# Nanobody design against a Streptomyces ABM domain-containing protein

The target is an ABM domain-containing protein from an unclassified Streptomyces.

Target sequence: MALAGGNRKTLGFSYSTTWEVHVPVLILFRWKGDPDQLIAAYDKELRHPSPREQPRRISHTCAKTRDGMVVVDVWESEEDFRAMMENPAFQQNLREAGTPKPDSVEVLPVHASIP

Starting nanobody, numbered sequentially along the chain: QVQLVESGGGLVQAGGSLRLSCAASGNIAPIYTVGWYRQTPGSQRELVATIFLVKNYNAGNTNYVDSVKGRFTISGDNAKNTVYLQMSSLKPEDTAVYYCNLKDLLGGDPDDYDYWGQGTQVTVSS

This is the structural model for those sequences.
């Protein structure tokens, strides 16, 4: 049985079928560019935090790569990630920080997580 | 900059179907929301449907206003940078100019966050 939150129990009932799957998602953000400059921009963004807008983010990890920077987020669900991305306060913080746009984003269901 | 071009509007009899397309071009962010809105003269634009999209990922969450649920379907084709609104069981009250909207969810200039197309007319005759 697929688990559904909000508008589902065990059966689908929508004309436009929406399946709510409450599994954590891993979001992989990648930037290409000068790694030191990207890390500096990342550090500047930390000084503009919106901690209250991120209660459903399980983890956030940032690492320098050979040709850029990578951020890995794990969120309680894709719905929680989308809600944060669409939050006007979060959007305003991104604009104020001047964060470079990532070159790619992947959204992946979490298969396993070991603390 | 992102540019949006709507197409697929026209005249259709009640009970008929149309498919609107919103083709996006330019520097599109990896995460964005596309919405279809509609407007009649003298009224504010009304949200119709939204889809949350991640570039190179074909599934996205959709939402609909109650008046179109079960009749309209929003979908995306990331390979073509195009979003569709499939409209079925059309009613005269669906007559409006339909606008495509794209919200860049990964930041940028406030003036470049929210993009609109020029609109396409849908007319449903009784």
């Amino acid at each position: 049985m697929a688990l559904a939150g909000g508008n589902r129990k065990t059966l689908g009932f929508s004309y436009s079928t929406t399946w709510e799957v409450h599994v954590p998602v891993l979001i992989l953000f990648r930037w290409k560019g000068d790694p030191d400059q990207l890390i500096a921009a990342y550090d500047k963004e930390l000084r503009h935090p919106s901690p209250r807008e991120q209660p459903r983010r399980i983890s956030h990890t940032c690492a320098k790569t050979r040709d850029g920077m990578v951020v890995v987020d794990v969120w309680e669900s894709e719905e929680d990630f989308r809600a944060m991305m669409e939050n006007p306060a979060f959007q305003q913080n991104l604009r104020e920080a001047g964060t470079p746009k990532p070159d790619s984003v992947e959204v992946l269901p979490v298969h396993a997580s070991i603390p | 900059q992102v540019q949006l071009v709507e197409s697929g509007g026209g005249l259709v009899q009640a009970g008929g179907s149309l498919r609107l397309s919103c083709a996006a071009s330019g520097n599109i962010a990896p995460i964005y929301t596309v919405g279809w809105y509609r407007q009649t003269p003298g009224s504010q634009r009304e949200l119709v449907a939204t889809i949350f999209l991640v570039k190179n990922y074909n599934a996205g969450n959709t939402n609909y206003v109650d008046s179109v649920k079960g009749r309209f379907t929003i979908s995306g084709d990331n390979a073509k940078n195009t979003v569709y609104l499939q409209m079925s069981s059309l009613k005269p009250e669906d007559t409006a100019v339909y606008y495509c909207n794209l919200k860049d969810l990964l930041g940028g200039d406030p003036d470049d966050y929210d993009y609109w197309g020029q609109g396409t007319q849908v007319t449903v005759s009784s």

All structures and binding effects here are computed, and none is measured.

## Step 1

Is it true that the nanobody binds more poorly with P30->R and L105->P?

Yes, predicted binding is far weaker. In the baseline, here the starting design, P30 in CDR1 rests on target P102 and V105. L105 in CDR3 lies against target M85 and E86, and its backbone hydrogen-bonds to Q91. The variant cannot be placed reliably, and either replacement could be responsible.

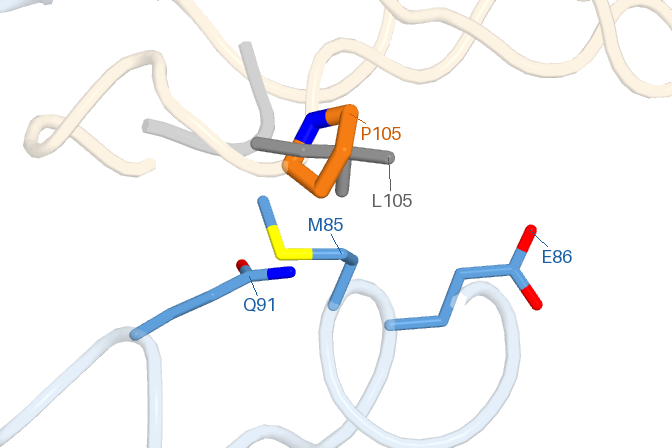
L105->P beside target M85, E86 and Q91, with the old side chain gray, the new one orange and target residues blue. Each close-up shows one of several predicted models, with close polar atoms joined by dashes; a bond that most other predictions lack is treated as absent in the text.

## Step 2

Is L105->N alone expected to raise or lower affinity?

It is expected to lower it, and no dependable pose emerges. Asparagine is close to leucine in size but polar, so it probably makes a poor partner for the target's nonpolar M85.

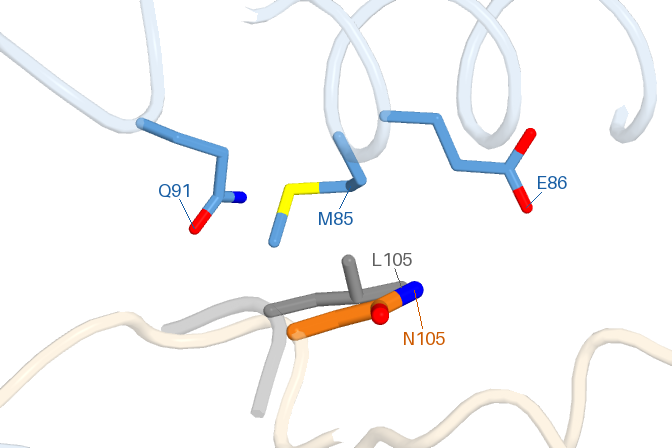
L105->N with target M85, E86 and Q91.

## Step 3

Which binds more strongly, the baseline or a variant with A29->S and Y57->K?

The variant is predicted to be stronger and becomes the baseline. In CDR2, Y57 leans on target V107, whereas K57 forms a salt bridge with target E78. Position 29 in CDR1 only grazes target K101 either way, and binder P30 loses target P102. The charge pair is the likelier benefit, though it is not tested alone.

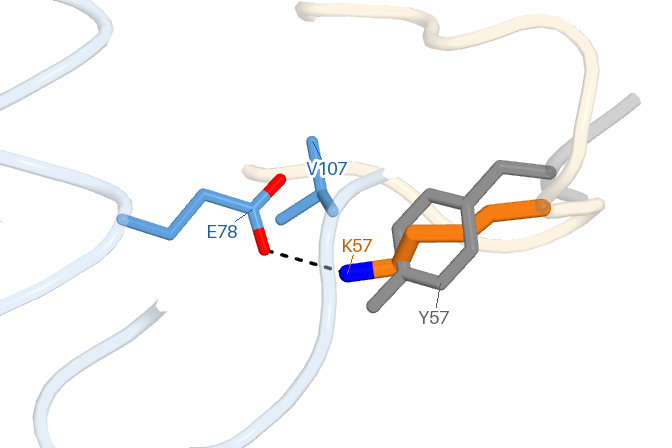
Y57->K with target E78 and V107.

## Step 4

Do P30->N and L106->P weaken binding?

Yes, greatly, the prediction says, and it leaves the pose uncertain. Baseline P30 touches target V105, and L106 in CDR3 sits against target M85 and P102. Either a polar group at 30 or a short, rigid proline at 106 could spoil these nonpolar contacts.

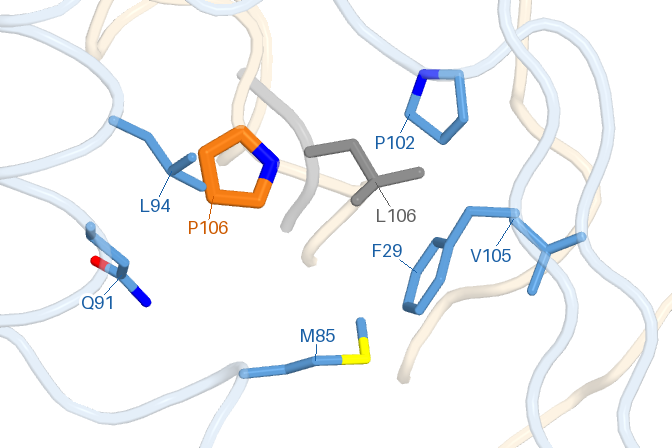
L106->P with target residues including F29, M85 and P102.

## Step 5

What is I51->Y expected to do to affinity?

A large drop is expected. I51 in CDR2 only brushes target R82, and tyrosine keeps no lasting contact. Binder T50 and the N61 backbone also lose hydrogen bonds to R82, suggesting that the bulky ring disturbs neighbouring residues.

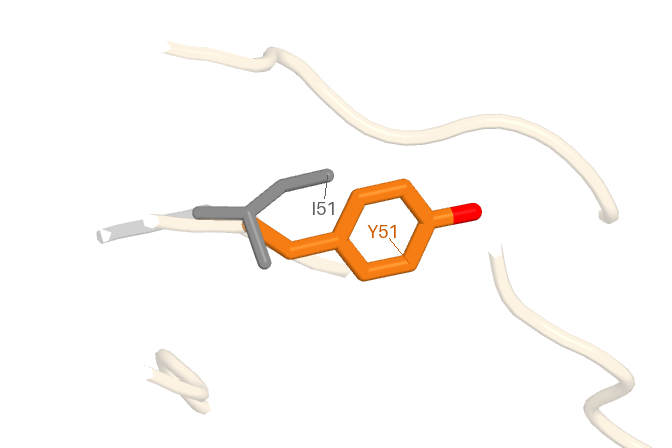
I51->Y, with no target residue close enough to draw.

## Step 6

How does S29->Q with I51->P rank against the baseline?

Its computed binding is much weaker. Q29 settles more fully against target K101, P51 still skims target R82, and the binder's G108 backbone gains hydrogen bonds to target Q91 and R95. However, binder T33 and N61 lose hydrogen bonds to target E86 and R82, and binder V54 leaves target V107. Position 51 may need isoleucine to support CDR2, though this pair cannot establish that.

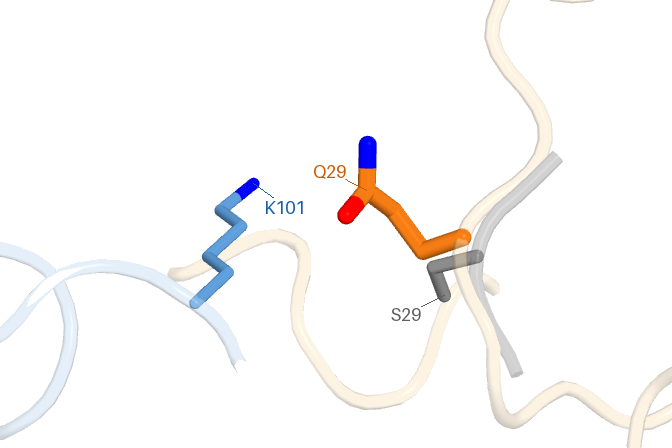
S29->Q with target K101.

## Step 7

Does T33->I make a poorer binder?

No, predicted binding is comparable, and the baseline stays. This CDR1 position trades a hydrogen bond to target E86 for nonpolar contact with it. Binder T50 loses its bond to target R82, and binder F52 leaves target E78 and F81. The threonine hydroxyl therefore seems dispensable.

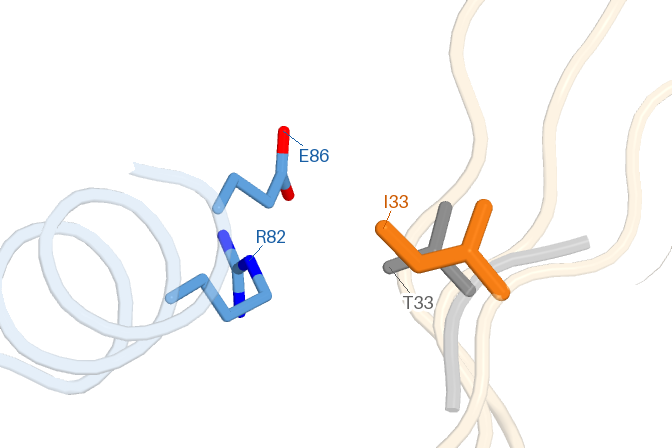
T33->I with target R82 and E86.

## Step 8

Should F52->I with G108->S enhance or reduce affinity?

The pair is expected to reduce it sharply, with no trustworthy pose. F52 in CDR2 covers target E78, F81 and R82, while G108 in CDR3 has no stable contact. Losing the flat ring may matter, but so may losing glycine's flexibility.

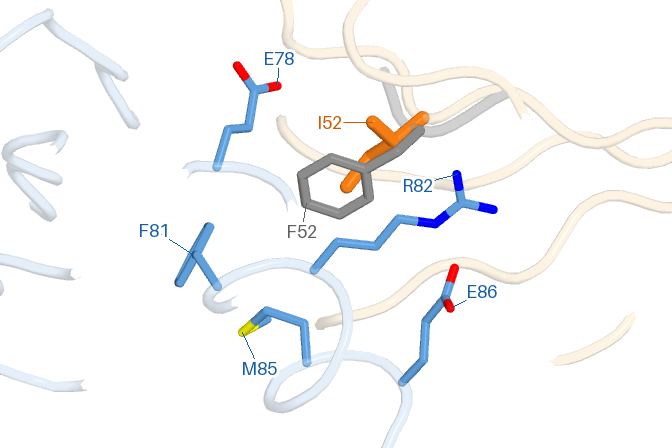
F52->I, laid onto the earlier design's pose, with target E78, F81, R82, M85 and E86.

## Step 9

Which is stronger, the baseline or F52->W with Y113->N?

The baseline, according to the prediction. W52 keeps target F81 and R82 and exchanges E78 for M85 and E86. Position 113 in CDR3 stays marginal, near target R95 and now Q91. Binder N27 gains a backbone hydrogen bond to target K101, but binder T50 and N61 lose their bonds to target R82. The larger ring may crowd that arginine, although its effect is not isolated.

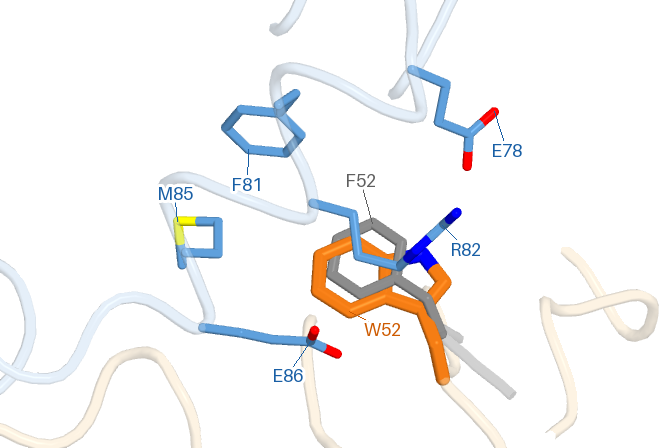
F52->W with target E78, F81, R82, M85 and E86.

## Step 10

Is binding poorer with I31->W and N56->K?

Yes, modelled binding falls steeply, and the pose is unresolved. I31 in CDR1 nestles against target F81 and V105, while N56 in CDR2 just reaches target V105 and E106. Tryptophan may be too large for this hydrophobic spot, but the lysine could also contribute.

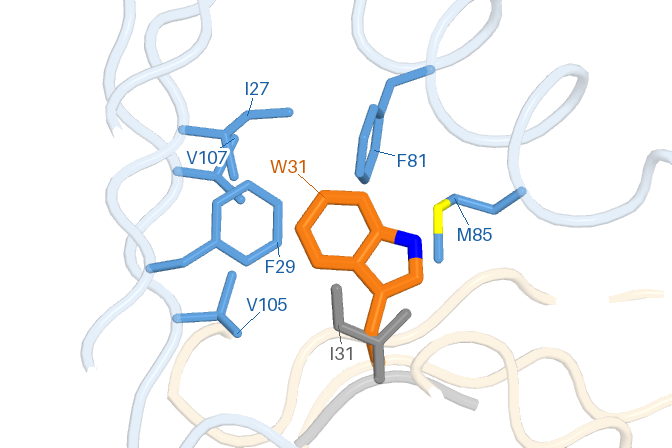
I31->W with target residues including F81 and V105.

## Step 11

Are N56->R and L106->I expected to help or hurt affinity?

They are expected to hurt it. R56 drifts free of the target. I106 retains target M85 and P102 and adds F29, and the binder's G108 backbone bonds to target T99. Yet binder F52 slides from target E78 and F81 toward E86, and binder T50 loses its bond to target R82. These mixed changes offer no clear explanation.

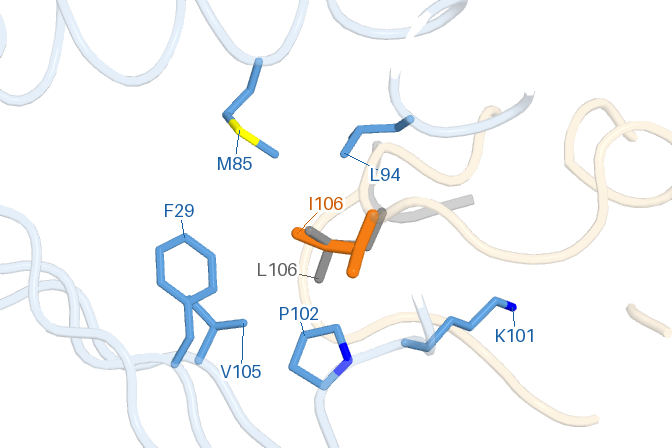
L106->I with target residues including F29, M85 and P102.

## Step 12

Where does F52->E rank beside the baseline?

Lower in predicted affinity. Glutamate forms a salt bridge with target R82, but sits near the like-charged target E78 and gives up F81. Binder T33 and T50 lose hydrogen bonds, despite some gains elsewhere in CDR1. Repulsion and the missing ring probably outweigh the bridge.

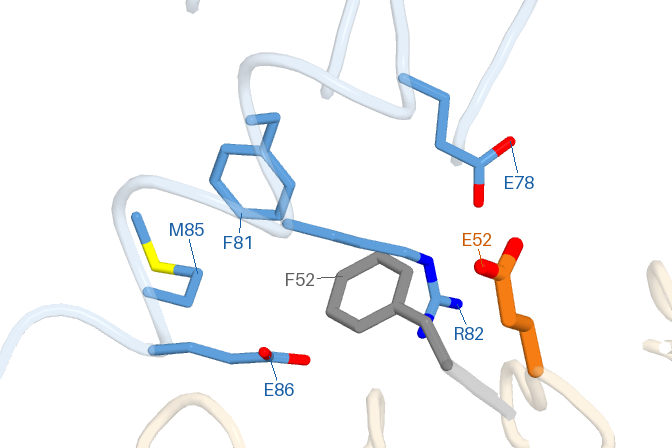
F52->E with target E78, F81 and R82 among the residues drawn.

## Step 13

Does L106->F bind more poorly than the baseline?

No, it is predicted to bind more strongly and becomes the baseline. Phenylalanine keeps leucine's contacts with target M85 and P102 and extends to F29, W31, L94, T99 and K101. Its ring appears to fill a largely hydrophobic pocket that smaller side chains leave partly empty. CDR1 also gains contacts, including a backbone hydrogen bond from binder N27 to target K101.

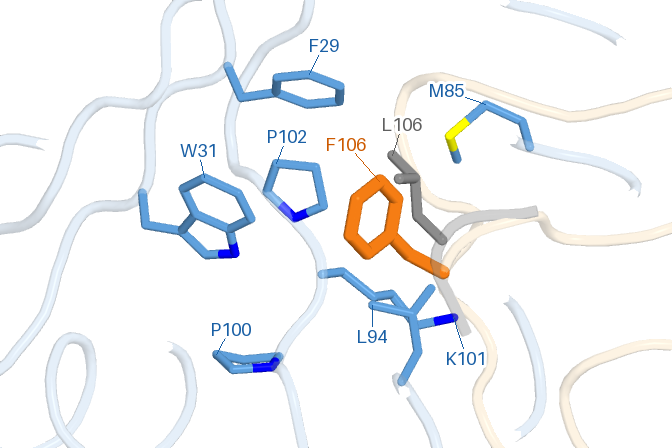
L106->F with target residues including F29, W31, M85, L94 and P102.

## Step 14

Which way are V54->I and N58->P expected to move affinity?

Upward, so both CDR2 replacements enter the baseline. I54 keeps target V105 but loses V107, and position 58 has no persistent contact either way. Binder F52, L105 and Y113 gain contact with target E86, Q91 and R95 respectively, while binder I31 leaves target V105 and binder T33 and T50 lose hydrogen bonds. Proline may stiffen the loop, but the contacts do not settle the cause.

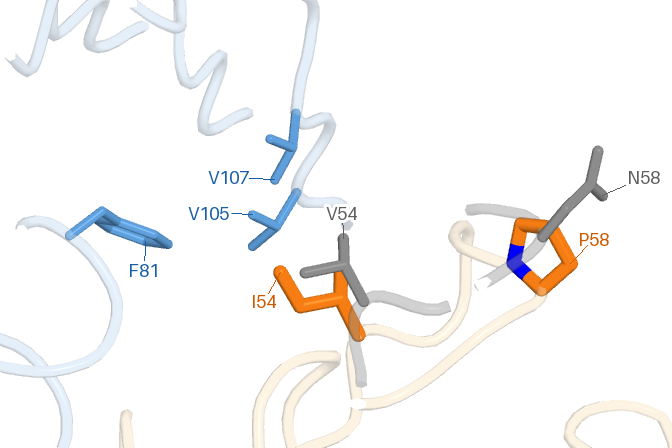
V54->I and N58->P with target F81, V105 and V107.

## Step 15

Which binds better, the baseline or P110->D with Y113->D?

They look equivalent in the prediction, so the baseline stays. In CDR3, position 110 exchanges a faint touch on target R95 for a salt bridge with target K101. D113 gives up tyrosine's close contact with R95, and binder N27 loses its backbone bond to K101. Gains and losses may cancel.

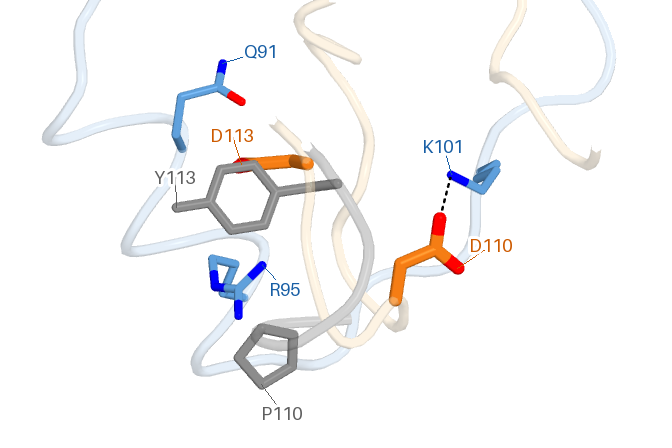
P110->D and Y113->D with target Q91, R95 and K101.

## What does this target want from a binder?

The best design carries A29->S, V54->I, Y57->K, N58->P and L106->F. It is predicted to bind far better than the start, with a confidently modelled interface.

Final sequence: QVQLVESGGGLVQAGGSLRLSCAASGNISPIYTVGWYRQTPGSQRELVATIFLIKNKPAGNTNYVDSVKGRFTISGDNAKNTVYLQMSSLKPEDTAVYYCNLKDLFGGDPDDYDYWGQGTQVTVSS

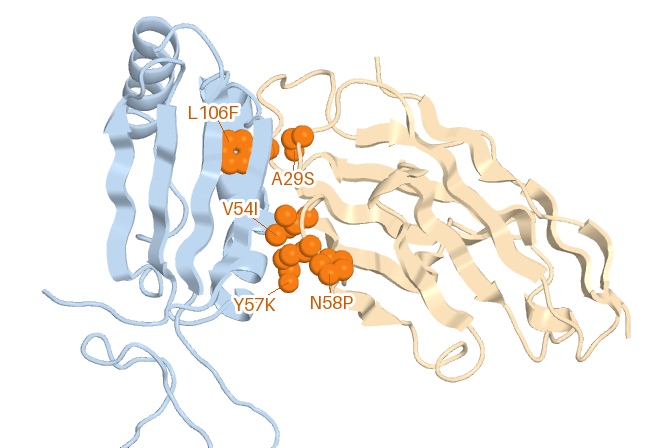
The final complex, with the target pale blue, the binder pale orange and side chains that differ from the start as orange spheres.

The predictions favor a hydrophobic centre around target M85. Binder F106 fills the pocket beside target F29, W31 and L94, flanked by L105, I31 and F52. Phenylalanine does best among the residues tried at 52 and 106, and leucine at 105. Binder P30 and I54 cover target V105. At the edges, the favored design pairs binder K57 with target E78 and binder D104 with target K101.

The predictions argue against asparagine at binder position 105, glutamate at 52 and tyrosine at 51. Proline at 51, 105 or 106, tryptophan at 31 and replacements of P30 also look risky, though they are tested only in pairs. An added salt bridge does not by itself ensure better predicted binding, especially near a like charge or at the cost of an aromatic contact.